Designing a minibinder for UDP-glucose 4-epimerase

The target is UDP-glucose 4-epimerase from Pseudomonadota, an enzyme that interconverts UDP-glucose and UDP-galactose. Its site for this 76-residue minibinder consists mostly of helices and loops, with a mix of charged, polar and hydrophobic side chains.

Target sequence: MILITGSEGLVGRATIRALADRGISCRQFDIARDPGQDTRNERSLEAAVEGVDGVLHLAAVSRVVWAQRDPKLAQEVNVAATQKLVDTVIRQKTRPWMIFASSREVYGEQGSLPVHEDAELSPMNIYARSKVAGEQMVAAAREAGVVSNIVRLSNVYGCTRDHADRVVTAFAHTAALGGELRLDGPENMFDFTHVDDVARGLVALIEATQTGKILPPIHLLTGRGTTLQMLADLAGRVARKPVSARNAPSRTYDVARFYGDPSRAKELLGWQAEVDIETGFARLADNFFEEAEAKTSSLALA

Starting binder: SRRELEDAFLKEFEEIFKKANETFDYFYKEKGYNVDDKESQKEYNEFLEKVSEKSKALEEKFSELKDLNFIIDYDN

Computed backbone of the complex, before any changes:
Amino acid sequence: MILITGSEGLVGRATIRALADRGISCRQFDIARDPGQDTRNERSLEAAVEGVDGVLHLAAVSRVVWAQRDPKLAQEVNVAATQKLVDTVIRQKTRPWMIFASSREVYGEQGSLPVHEDAELSPMNIYARSKVAGEQMVAAAREAGVVSNIVRLSNVYGCTRDHADRVVTAFAHTAALGGELRLDGPENMFDFTHVDDVARGLVALIEATQTGKILPPIHLLTGRGTTLQMLADLAGRVARKPVSARNAPSRTYDVARFYGDPSRAKELLGWQAEVDIETGFARLADNFFEEAEAKTSSLALA
Amino acid sequence: SRRELEDAFLKEFEEIFKKANETFDYFYKEKGYNVDDKESQKEYNEFLEKVSEKSKALEEKFSELKDLNFIIDYDN
């Protein structure tokens, strides 16, 4: 039995499916399922953790922009609630393990690429600082005998039910249905990682953590940089409807360029990304197009 | 127009973001903020409350937009 907080999110849903395919039971915990499934509620956390073998903590204010819009909420959810979860786990006699979902945002703007997990952390924003604090709290639980590990995720994408404001989701939706792409810094570069690859990596990390292994931080990523211009060109190539683009200056709160060294995940987990951005983007755009066609057919049958 | 409102919002939002980042640098590099120190946490939380209040006021000023989904997340 594995507790997954943030179970209704992009990563949560994919990881639940990957665990179910292996016959592994999950307990879901997400405010989108039930307002009482809120990580800020100690009684709800205590009930959710009871009897579990481990906790995959995905629940967060998960966007740089969202944390900037409501930094008090980001502090409450990403920092205070994470500490409450850690304290709840420490109180369990069964010694459940923990895996904390951190972010490549903790690296900030690095002087050289690719970025290795041992790079000095340089958070540039409220969200990134909240994730650094979460890493510290979850690692500190080891002093109380908790087996805990840290995973850092990078620009995850791959589901049509993801938030509409994520760049790959927004660009794939526009490729399928038509519209305008906004490129705030066309040369800005990111390591986009397909959610199915992330889910496989989390399953591998769960299996290692269940054996009692304490690992250094591991990022799950492709090792390939993709610029916003490259992503826009891909959208144009796979477009089902007319697509235009508008360039704007780079935003001051974005890390301008990032891709990581994927070798630690391969060495420690036997994991590597299998879905490149060309394949994953095309698949996502096709899924948006097919969903729109299905809605049209349903209305015609009514 | 909708685009003009979006651009006006972004200009003010970027200024709030820029100011917040300067204060983050102050807390971490010069004042010596420590996540484990309760006095440092109190000062930091008071700062976050002020930033949250400014962000909420900006969203109220631009309530005609109804949502902020036009702000594409390139980070996560």

All structures and effects on binding here are computed, and none has been tested by experiment. Each variant is built on the incumbent, the best design so far, and compared with it.

1. What is the predicted effect of D75L with N76E on binding? Neutral. In the binder's tail, Leu75 removes a negative charge beside the target's Glu105 and reaches Phe190, but loses a backbone hydrogen bond to Asn155. Glu76 keeps the target's Ser103 and Tyr127 as partners and trades a hydrogen bond to Ser62 for one to Arg166. Gains and losses may cancel, and the starting design remains the incumbent.

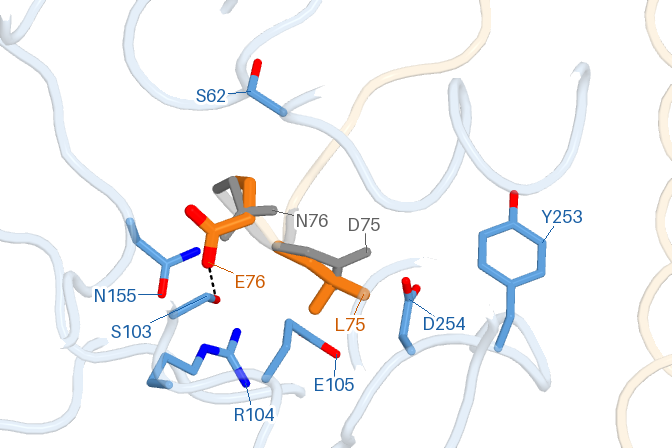
D75L and N76E near target Ser103, Glu105 and Asn155, with old side chains gray, new ones orange and target residues blue. Dashes in these pictures mark polar contacts in a single prediction; the description keeps to bonds found in a majority of the models.

2. Does Y74W with N76I give better predicted affinity than the incumbent has? No, about equal affinity. In the tail, Trp74 lies against the target's Val167, Phe190 and Leu228 as tyrosine does, exchanging hydrogen bonds to the Arg182 and Asp184 backbones for one to Asp254. Ile76 gives up asparagine's polar bonds to touch the target's Leu153 and Val156. The site seems to accept either aromatic side chain, and neither change is kept.

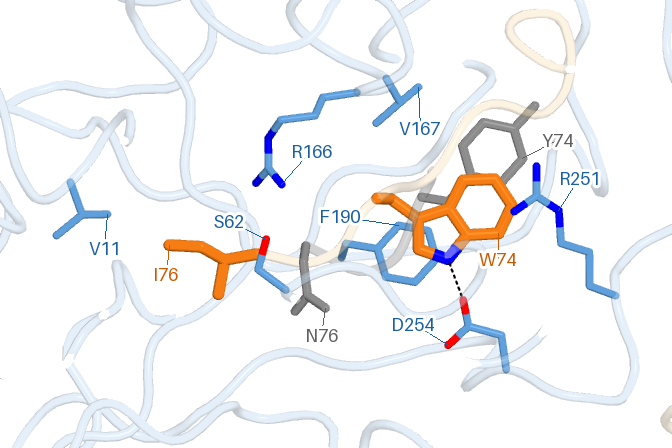
Y74W and N76I with target Ser62, Val167, Phe190 and Asp254.

3. Would the F24A variant be expected to bind more weakly than the incumbent, or more strongly? More strongly, most likely. Phe24, on the binder's first helix, rests against the target's Ile126 and Arg129, whereas alanine reaches only Arg129. The binder's Asp75 also loses its backbone hydrogen bond to target Asn155. These losses do not explain the improvement. F24A is carried forward.

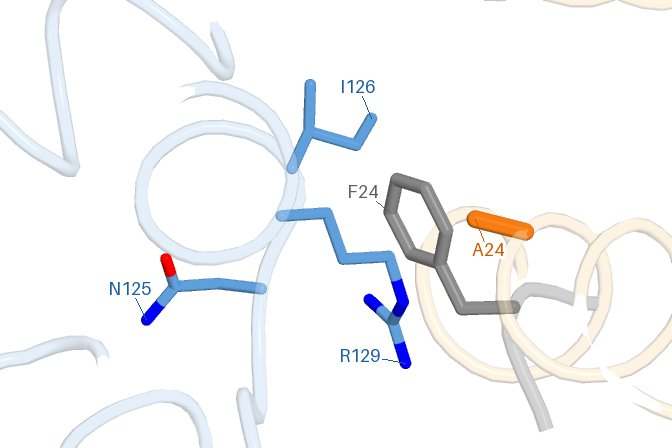
F24A beside target Asn125, Ile126 and Arg129.

4. Would you expect D36F to help this binder engage the target? Yes, it is predicted to help. Asp36, in the loop between the binder's helices, has no lasting contact with the target. Phenylalanine settles against a target helix at Gln136, Met137 and Ala140, and the binder's Val35 gains contact with target Ala133. Covering this largely nonpolar patch, a poor match for aspartate, probably accounts for the gain. D36F joins the incumbent.

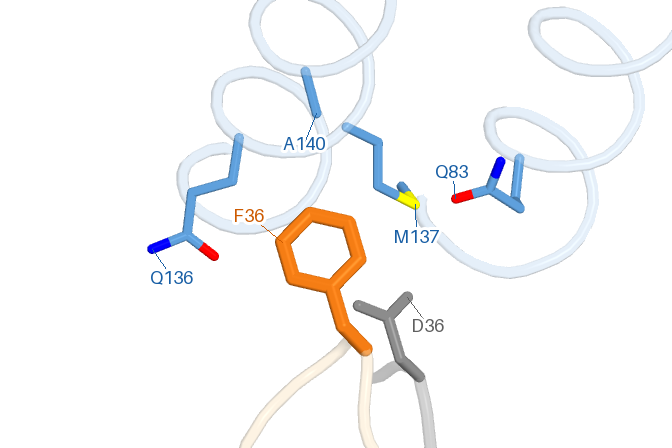
D36F with target Gln136, Met137 and Ala140.

5. How does V35I affect modelled binding? Neutrally. Val35, in the same binder loop, already touches the target's Ala133 and Met137. Isoleucine adds Gln136, but the binder's Phe36 loses that very contact, so the extra carbon may merely redistribute the packing. Valine stays.

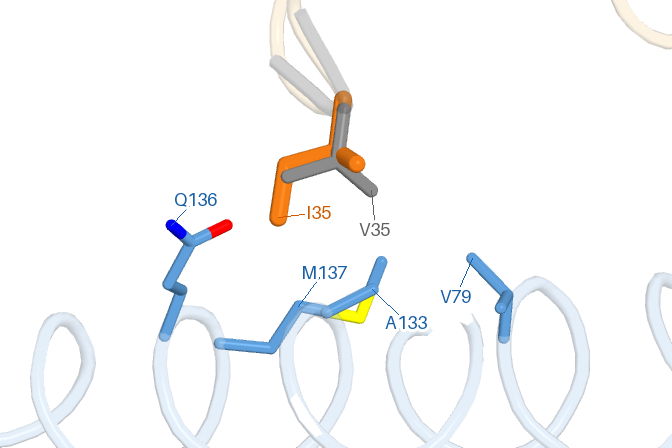
V35I near target Ala133, Gln136 and Met137.

6. Does Y28P with I71V improve on the incumbent's predicted affinity? No, it comes out poorer. Tyr28, on the binder's first helix, leans on the target's Arg129. Proline loses that contact, and the salt bridge from binder Asp25 to the same arginine disappears too. In the tail, Val71 touches target Val65 as isoleucine does. Proline, which tends to disrupt helices, is the likelier cause, though neither change is tested alone. Both are dropped.

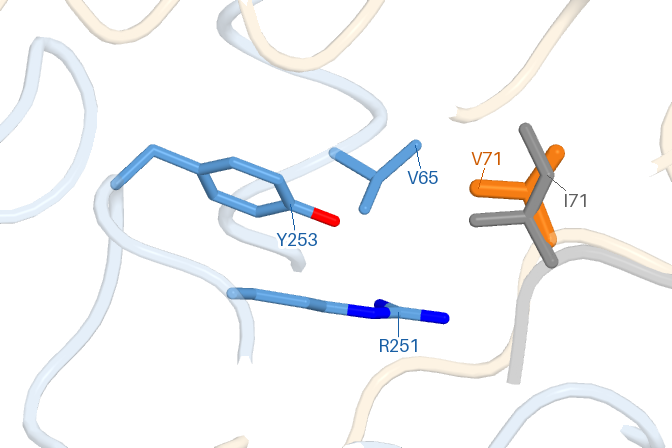
I71V with target Val65, Arg251 and Tyr253.

7. Would the D75Y variant be predicted to bind more weakly or more strongly than the incumbent? Probably neither; they are roughly equal. The binder's Asp75 sits near two like charges, the target's Glu105 and Asp254. Tyrosine removes that mismatch, spreads onto target Val64, Arg104, Phe190 and Val255, and forms backbone hydrogen bonds to Arg104 and Asn155. The contacts leave the lack of benefit unexplained, and the change is not kept.

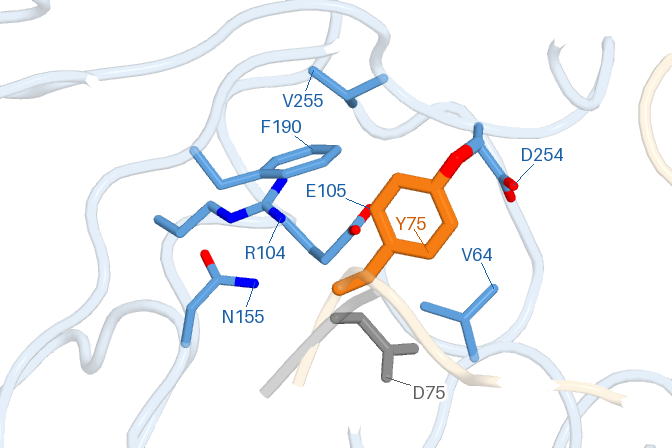
D75Y among target Val64, Arg104, Glu105, Phe190 and Asp254.

8. Should S55L with D75G help the binder engage the target? No, modelled engagement seems unaffected. On the binder's second helix, Leu55 gives up serine's hydrogen bond to the target's Gln68 backbone, stays against Arg69 and adds Pro71. Gly75 sheds the negative charge but only grazes its target neighbours. Any relief of repulsion may be offset by the lost contacts, and the incumbent stands.

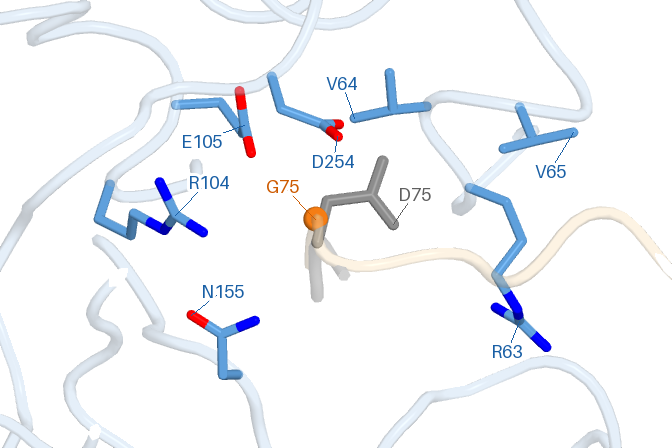
D75G near target Val64, Arg104, Glu105 and Asn155.

9. What is the computed effect of I71L on binding? Neutral. Both isomers rest against the target's Val65 from the binder's tail, suggesting that this hydrophobic contact is not particular about branching. Ile71 stays.

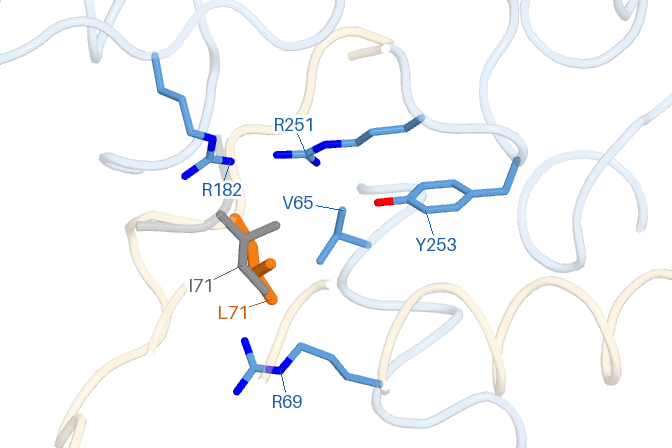
I71L beside target Val65, Arg69 and Tyr253.

10. Does D75S give better predicted affinity than the incumbent has? Yes, better affinity. Serine removes the tail's charge near target Glu105 and Asp254, fits against Val64 and Glu105, and hydrogen bonds to the Val64 backbone. The binder's Tyr74 also trades a bond to target Arg182 for another to Asp184. The leucine, tyrosine and glycine variants remove the same charge without benefit, so serine's small size and hydrogen bond together plausibly make the difference. D75S is carried forward.

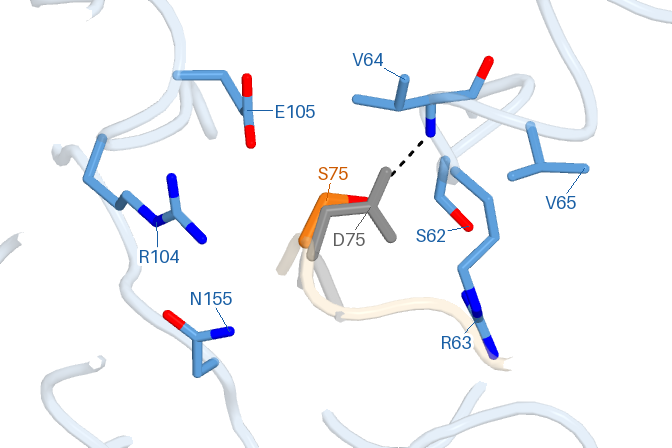
D75S with target Val64, Arg104 and Glu105.

11. Would a variant with D25N and F36I be expected to bind more weakly or more strongly than the incumbent? More weakly, most likely. On the binder's first helix, uncharged Asn25 loses aspartate's salt bridge to target Arg129. In the loop, Ile36 keeps target Met137 but lacks the ring's reach to Gln136 and Ala140. Either loss could be responsible, and neither change is kept.

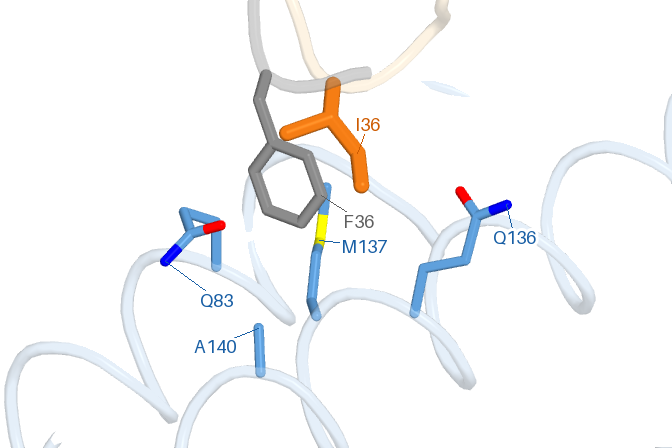
F36I near target Gln136, Met137 and Ala140.

12. Would you expect D7Y with F13L to help engagement? No, predicted engagement seems unchanged. Both lie on the binder's first helix, where Asp7 only brushes the target's Arg182 and Arg246 and Tyr7 finds no stable partner. Phe13 touches target Val65, Gln68, Arg69 and Tyr253, while leucine retains just Arg69. The ring's broad packing therefore appears dispensable. The incumbent stands.

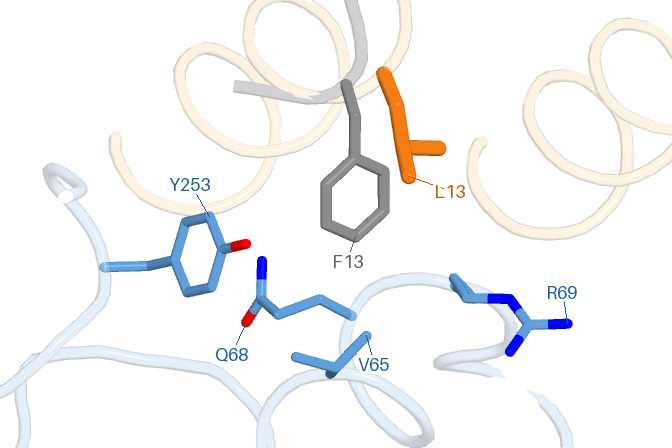
F13L with target Val65, Gln68, Arg69 and Tyr253.

13. What is the predicted effect of L10E with F13E on binding? Positive. On the binder's first helix, Leu10 hardly reaches the target's Arg182, whereas Glu10 forms a salt bridge with it. Glu13 gives up most of phenylalanine's packing and forms a salt bridge with target Arg69. Pairing acids with these arginines is the likely benefit, though neither change can claim it alone. Both are carried forward.

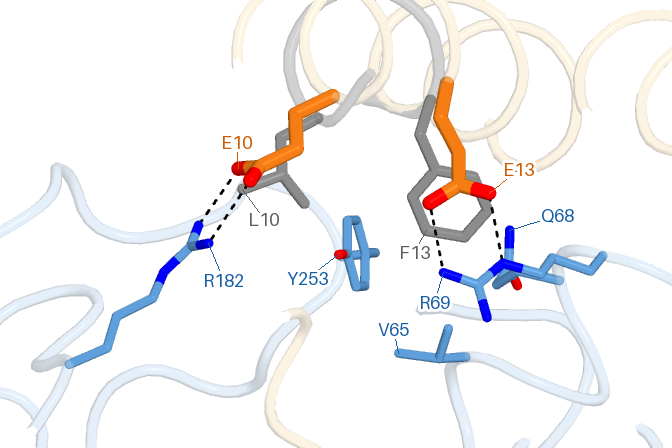
L10E and F13E near target Arg69, Arg182 and Tyr253.

14. Does E13Q raise predicted affinity above the incumbent's? No, it is about equal. Gln13 loses the salt bridge and only skims the target's Arg69 and Tyr253, while Glu59 on the binder's second helix pairs with Arg69 instead. A charge at binder position 13 thus seems optional, perhaps because Glu59 compensates or because Glu10 matters more. Glu13 stays.

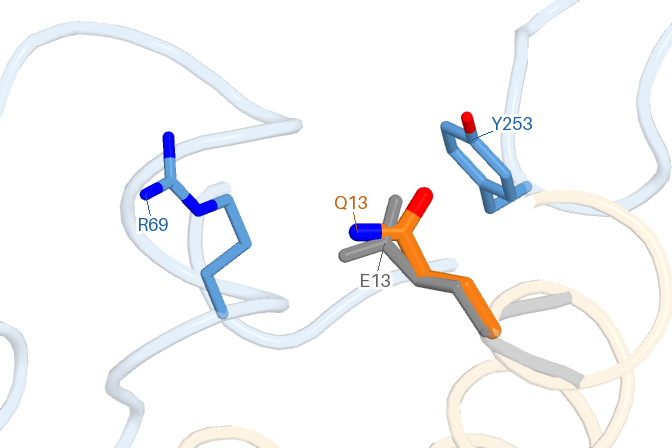
E13Q beside target Arg69 and Tyr253.

The best design combines L10E, F13E, F24A, D36F and D75S. It is predicted to bind far better than the start, and its interface is modelled with confidence.

Final binder: SRRELEDAFEKEEEEIFKKANETADYFYKEKGYNVFDKESQKEYNEFLEKVSEKSKALEEKFSELKDLNFIIDYSN

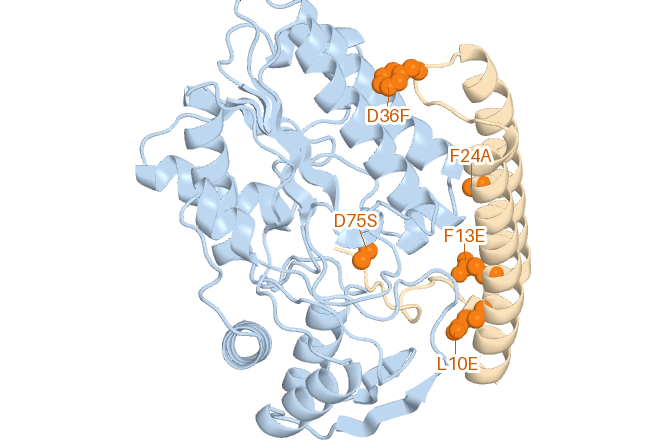
The whole final complex, with the target pale blue, the binder pale orange and side chains that differ from the start as orange spheres.

The predictions favor a first helix that offers acids to the target's arginines: Glu10 to Arg182, Asp25 to Arg129 and, optionally, Glu13 to Arg69. On that helix they also prefer alanine to phenylalanine at 24, with Tyr28 retained against target Arg129. The connecting loop does best with Val35 or Ile35 and an aromatic Phe36 over the patch around target Met137, while the second helix lies along target Arg69 to Gln75. In the tail, the models favor an aliphatic residue at 71, an aromatic at 74 and a small, hydrogen-bonding serine at 75, alongside the unvaried Asp73 paired with target Arg63. They argue against aspartate at binder positions 36 and 75, and against Y28P with I71V or D25N with F36I, both of which break the salt bridge to target Arg129.